The target is a largely helical protein annotated as cingulin, from Streptococcus.

Target sequence: MGMNDSLEEKYKQDIMNIEKVEESLDFMRQDAFRKTDMMIEELLYYTRNQSSNELYPIIHQMNANVEEFNLYLINRIHRLQDEKEEITAKYRKELEQLEEERRKQKREENL

The starting design was a 92-residue minibinder, with two helices joined by an aspartate-rich loop.

Starting sequence: MKKKKEKTREKRKKAKKIISYLIELIIMLPRPMHYYGGVVRILKDDDDDDDDDDDDDDDDDDDDEDARQIAKFISQYLQLFTQIIKLLLKDD

A model of the two together, with the target as the first chain:
Amino acid sequence: MGMNDSLEEKYKQDIMNIEKVEESLDFMRQDAFRKTDMMIEELLYYTRNQSSNELYPIIHQMNANVEEFNLYLINRIHRLQDEKEEITAKYRKELEQLEEERRKQKREENL
Amino acid sequence: MKKKKEKTREKRKKAKKIISYLIELIIMLPRPMHYYGGVVRILKDDDDDDDDDDDDDDDDDDDDEDARQIAKFISQYLQLFTQIIKLLLKDD
């Protein structure tokens, strides 16, 4: 078991953990929209026989709330994607350092 | 008098249905996520606080913010819940 294999396993695990979080956040984002839309449809149906100016401010606020939540989740997902890029860059740098050390040892053995 | 009873019963049926959808929304939103932790530590290479003050449970500061935002969203729905009930039970 070389050190490169251990480093690669850690890298793959870190990426996979981040991707699980991304998927959970995206599902939550979509589910919040779906349920908000369903609730609005029910409100419109059950108030269809009422002349209610009070309904539209409520619907507006429901949509504003879910959009605010969506913006937070989108930004969070983007930060996770940035984390994956940084983890990948760190992994490549560590591989380059290990390869350089191996080449140095090989040169010293051949003297 | 009897007309008022039937109108009130129908308003309660509407409220029950909307309440049911609100409850389903709250229940089916994911609870705070404690399934992903510790991933942020790599990006804060100012050396990870030593755990001495933090007790090693601070690796998930972003997770705490996620939980707060989820709770905020649910709370905003609960505030609207009162307005929705008043609308559905309005006397007309």

The site ran along the target's helices, where hydrophobic residues such as M28, M39, L43, I58, M62 and F69 lay among charged ones such as E42, E54, E68 and R76. All structures and binding changes described here are a computational model's predictions, not observations. Each mutant was built from, and compared with, the best design so far, called the baseline. Changes always refer to binder residues.

## Mutant 1: I18Y, P30N, F73E, Y77Q

In the first helix, I18 touched target E42 and L43, while P30 had no steady partner. In the second, F73 sat among target A32, N65, V66 and F69, and Y77 hydrogen-bonded to T36 and lay against M39 and M62.

By the model, this mutant was far less likely to bind, and it could not be placed reliably on the target. Swapping two interface aromatics for polar side chains may have been costly, but no single change could be blamed.

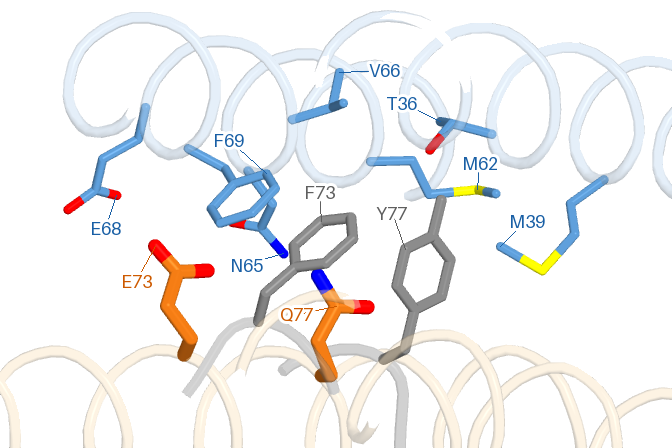
F73E and Y77Q near target T36, M62, N65 and F69, with old side chains in gray, new ones in orange and target residues in blue. In every panel, a dashed line is a polar contact in that particular model; the discussion ignores those that don't recur across predictions.

## Mutant 2: L25Y

L25, in the first helix, rested against target K35. With tyrosine there, the ranking hardly moved and the baseline stayed. The ring touched the same lysine, so its extra bulk apparently added nothing.

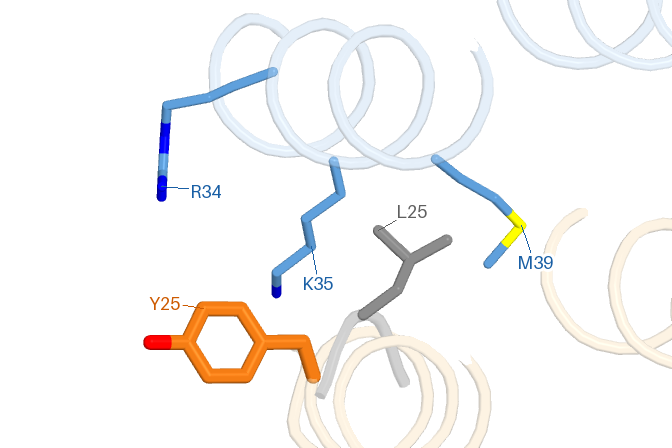
L25Y with target R34, K35 and M39.

## Mutant 3: Y21F

Y21, also in the first helix, leaned on target E42. Removing its hydroxyl gave a predicted gain, and this became the baseline.

The binder shifted, F21 met target M38, and binder Y36 left target V21. A purely hydrophobic ring probably suited this methionine-rich surface better than one with a polar tip.

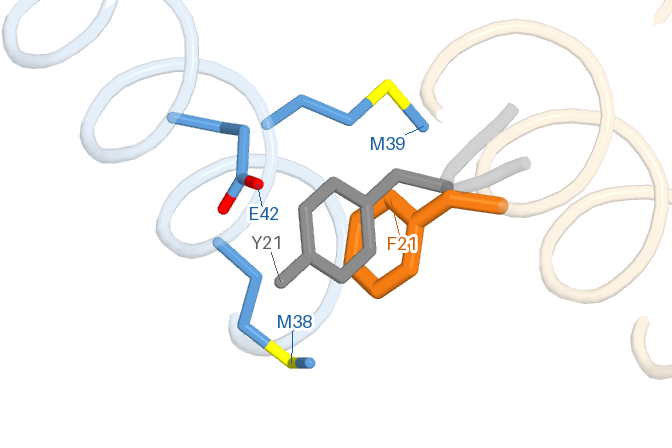
Y21F with target M38, M39 and E42.

## Mutant 4: Q76K

Q76, in the second helix, touched target N65. The mutant ranked level with the baseline and was not kept. Lysine stayed against N65 and added a salt bridge to target E68, but exposed charge pairs compete with water, which may explain the lack of benefit.

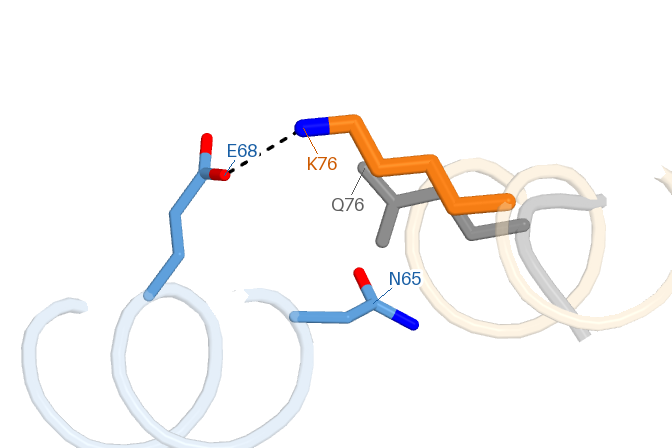
Q76K with target N65 and E68.

## Mutant 5: K7R, K14L, D46N

Of these first-helix residues, only K14 had a steady partner, target Y46. The modelled interaction got stronger, and all three changes were carried forward.

In a shifted pose, L14 nestled against target E42, L43 and Y46, and binder E10 and K11 also reached Y46. R7 only grazed target Y46 and Q50, and N46 held no steady contact. Leucine's fit to the hydrophobic patch was the likeliest explanation, though it was not tested alone.

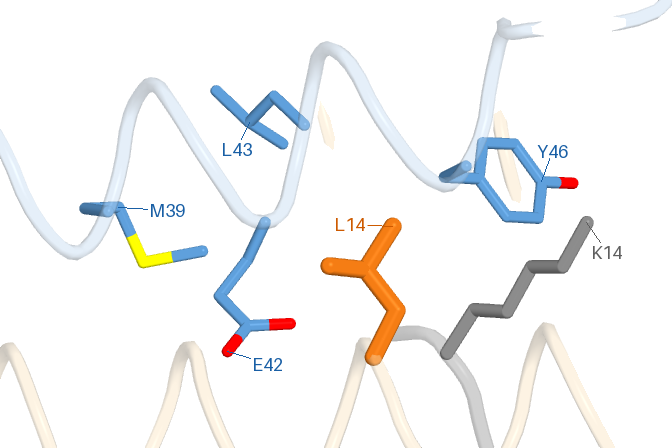
K14L with target E42, L43 and Y46, the old binder laid onto the new pose.

## Mutant 6: K11R, Q76K

K11 now lay against target Y46, and Q76 still touched target N65. The model saw neither gain nor loss, so the baseline stood. Both replacements kept the same partners, and this time K76 formed no salt bridge.

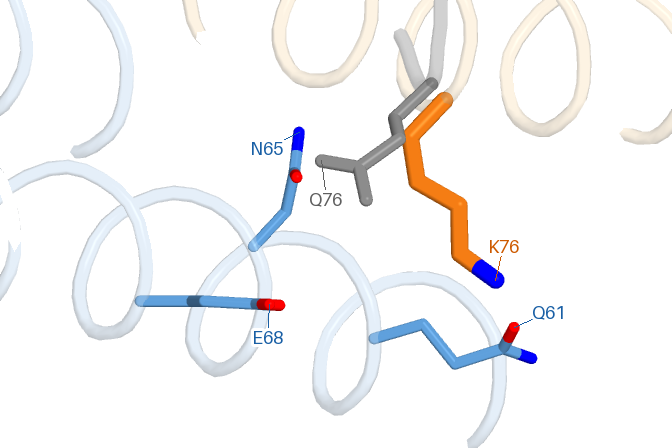
Q76K with target Q61, N65 and E68.

## Mutant 7: D56A

D56 sat in the acidic loop, without steady target contact. Alanine left the ranking about where it was and was not adopted. It found no partner either, suggesting that this one loop charge mattered little.

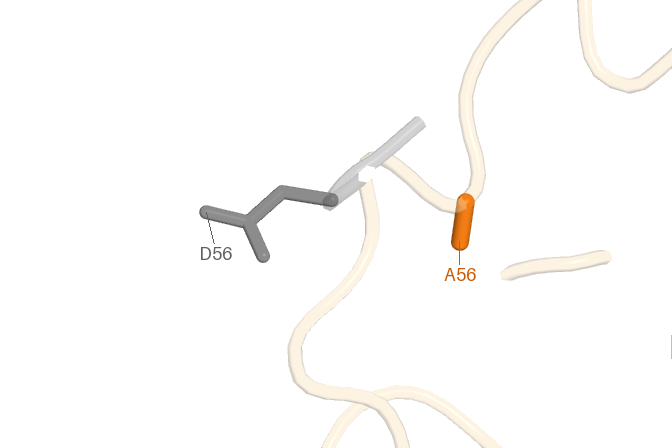
D56A, with the old binder laid onto the new pose and no target residue close enough to draw.

## Mutant 8: L14I, D62Q, F81L

L14 contacted target E42, L43 and Y46. In the second helix, D62 touched target R76 and formed a salt bridge with R79, while F81 lay on M39 and M62. The result was a predicted loss.

I14 retained only Y46, neutral Q62 gave up the salt bridge, and the smaller L81 had no steady contact. Any of these could have contributed.

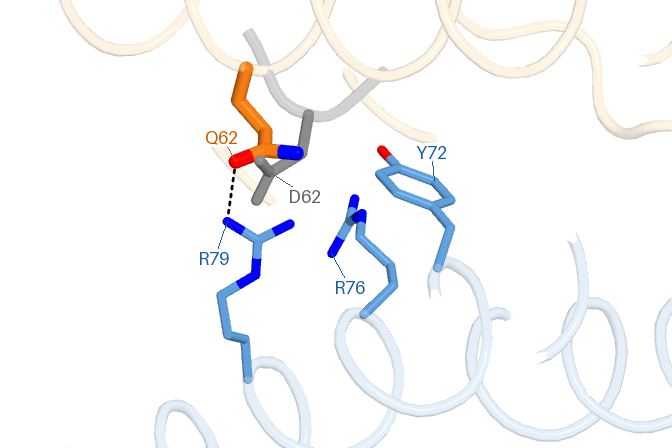
D62Q with target Y72, R76 and R79.

## Mutant 9: E65K, Q69E, Q76L, Q83N

Along the second helix, E65 and Q69 touched target Y72, Q76 touched N65, and Q83 brushed I58. This mutant ranked lower than the baseline.

K65 loosened its contact with Y72, the other three kept their partners, and binder L29 left target A32. Such small differences did not clearly explain the result.

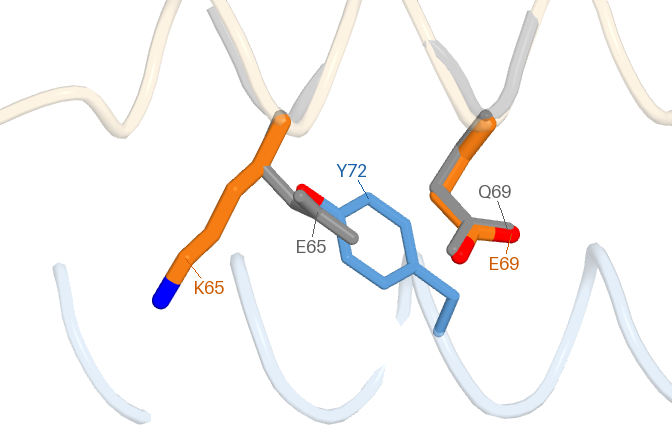
Q69E and E65K with target Y72.

## Mutant 10: R7A, Q69N, F73A, Y77W

R7 grazed target Y46 and Q50, and Q69 touched Y72. F73 sat among target A32, N65, V66 and F69, while Y77 hydrogen-bonded to T36 and the backbone of M62. Predicted binding was essentially unchanged, and the baseline remained.

Neither alanine held a contact, N69 only skimmed Y72, and W77 lay on M62 and N65 without the hydrogen bonds. As the pose shifted, binder F21 reached target M62 and binder M28 reached target A32 and F69, perhaps making up for the missing ring at 73.

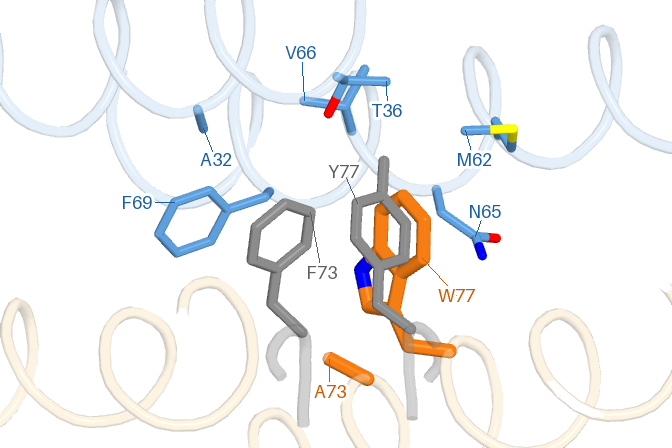
Y77W and F73A with target A32, T36, M62, N65, V66 and F69.

## Mutant 11: Y35E, Y36V, D62E, Q76K

Late in the first helix, Y35 had no steady partner and Y36 touched target V21 and S24. D62 lay against target R76 and paired with R79, and Q76 touched N65. By the model, this mutant was more likely to bind, and it became the baseline.

The longer E62 formed salt bridges with both target arginines, despite coming near the like-charged E83. V36 added target K20, E35 had no steady partner, and K76 stayed on N65. Glutamate's reach was a plausible cause, though not isolated; Q76K had made no difference in earlier baselines.

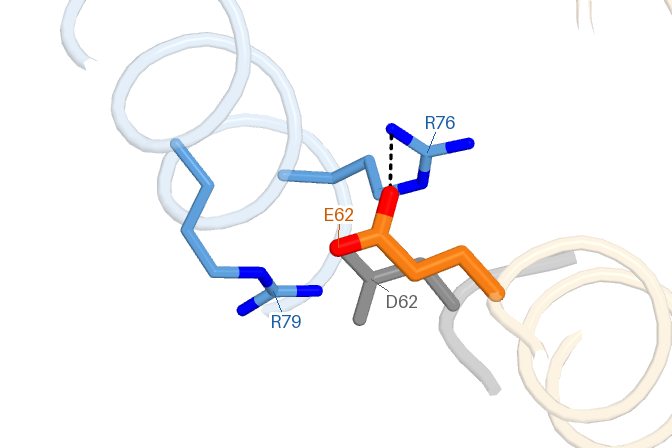
D62E with target R76 and R79.

## Mutant 12: L80T

L80, in the second helix, fitted against target I58, Q61 and M62. This single change brought a large predicted loss. Threonine reached only I58. Shorter, more polar and less comfortable in a helix, it probably could not cover the hydrophobic patch as leucine had.

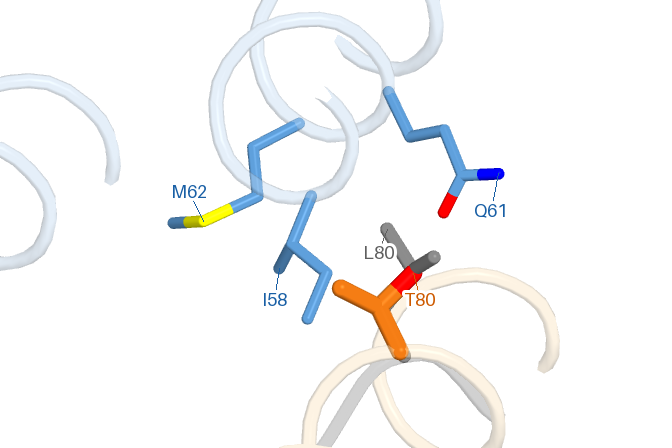
L80T with target I58, Q61 and M62.

## Mutant 13: F21H, M33Q, Q69F, Q83R

F21 now lay against target K35 and M39, and M33 against target S24, L25 and M28. Q69 touched target Y72, and Q83 brushed I58. The modelled interaction got much weaker.

In a shifted pose, F69 spread across target E68, F69 and Y72, while R83 gained a salt bridge to E54 and a hydrogen bond to Q61. H21 kept its neighbours, but Q33 lost its own. Making two hydrophobic positions polar may have outweighed the additions.

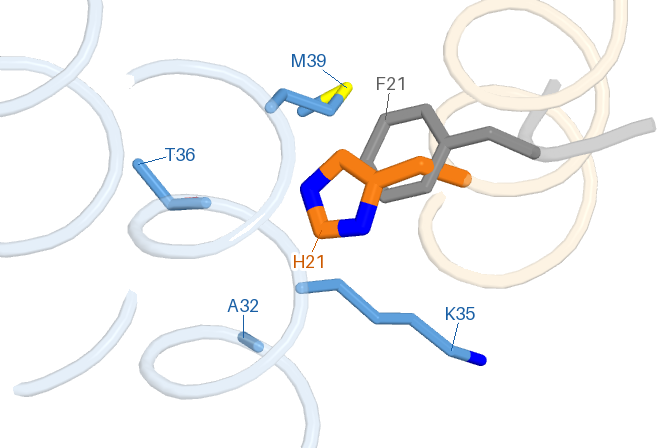
F21H with target A32, K35, T36 and M39, the old binder laid onto the new pose.

## Mutant 14: M33W, L80S, K90H

M33 touched target S24, L25 and M28, L80 touched I58, Q61 and M62, and binder K90 formed a salt bridge with target E54. The combination ranked lower.

W33 reached target L25, M28, Y72 and L73, but S80 only skimmed its neighbours and H90 lost the salt bridge. Given the threonine result, shrinking position 80 was a likely cost, and any benefit from tryptophan could not be separated out.

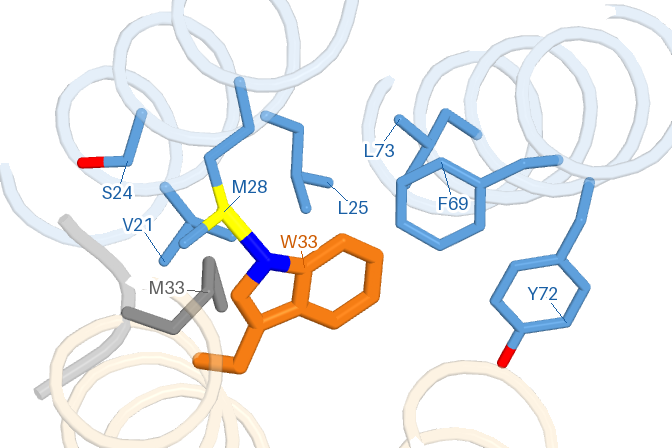
M33W with target S24, L25, M28, Y72 and L73.

## Mutant 15: F21A

F21, lying against target K35 and M39, was cut back to a methyl group. The model judged this mutant far less likely to bind.

A21 kept only M39. Farther along the helix, binder L14 left target L43 and binder E10 lost its salt bridge to target R48, suggesting that the ring had helped seat the whole helix.

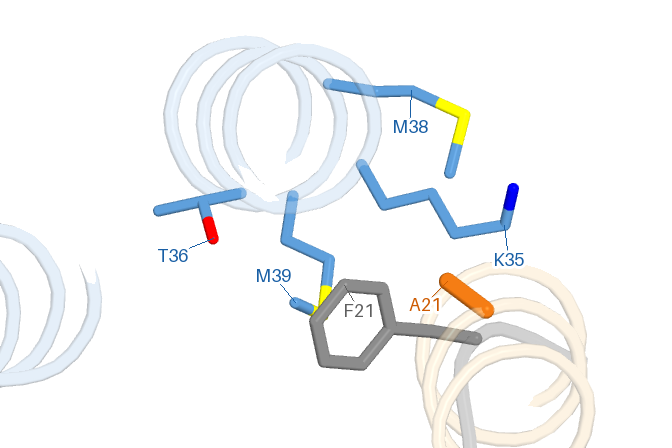
F21A with target K35, T36, M38 and M39.

## Mutant 16: F73I, L87F

F73 sat among target A32, N65, V66 and F69, while L87, near the end of the second helix, touched only target E54. Together the changes gave a predicted gain and a new baseline.

The pose shifted, placing I73 against target E68 and F69, and F87 across T47, E54, L55 and I58. Binder R7 also hydrogen-bonded to target Q50 and the backbone of Y46. The larger ring at 87 plausibly filled a patch that leucine had underused, though either change could have driven the shift.

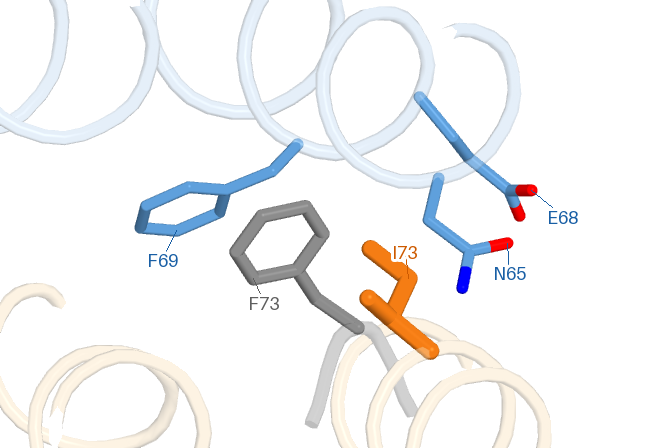
F73I with target N65, E68 and F69, the old binder laid onto the new pose.

## Mutant 17: E24K, K76S, F87L

E24, in the first helix, touched target K35. K76 now formed a salt bridge with target E68, and F87 covered T47, E54, L55 and I58. This mutant ranked far lower.

K24 lost contact, perhaps repelled by K35, and S76 kept only a backbone hydrogen bond to N65. L87 retained its neighbours except E54, but the pose moved and binder R7 lost its hydrogen bonds. The cost could not be assigned to one change.

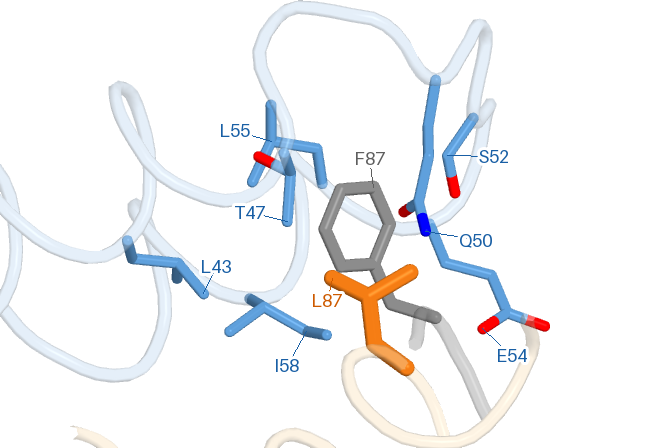
F87L with target T47, E54, L55 and I58.

## The final design

Mutant 16 was the best overall, ranking far higher than the start with a confidently predicted interface. It carried K7R, K14L, Y21F, Y35E, Y36V, D46N, D62E, F73I, Q76K and L87F.

Final sequence: MKKKKERTREKRKLAKKIISFLIELIIMLPRPMHEVGGVVRILKDNDDDDDDDDDDDDDDDEDDEDARQIAKIISKYLQLFTQIIKFLLKDD

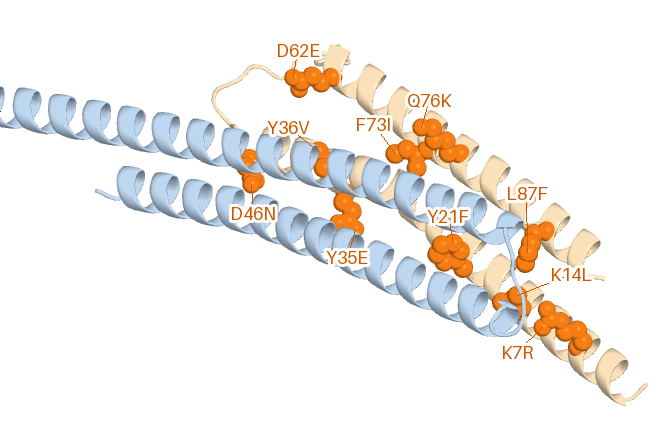
The final complex, with the target in pale blue, the binder in pale orange and side chains that differ from the start as orange spheres.

## What this target wants

The predictions favored hydrophobic side chains of the right size on both binder helices. Single changes gave the firmest evidence: phenylalanine at 21, finally against target K35, T36, M39 and M62, and leucine at 80, against target Q61 and M62. Grouped changes also pointed to leucine at 14, beside target L43 and Y46, and phenylalanine at 87, beside L55 and I58, paired with isoleucine at 73.

Around this core, the favored design matched charges, with binder E62 and D66 facing the target's R76 and R79 patch, binder K76 facing E68, and binder K90 facing E54. An added salt bridge alone, however, brought no predicted gain.

The predictions argued against small or polar residues at 21 and 80 and, less directly, against making 73 and 77 polar together or removing the acid at 62. New contacts elsewhere did not rescue mutants that had given up those hydrophobic side chains at 21 or 80.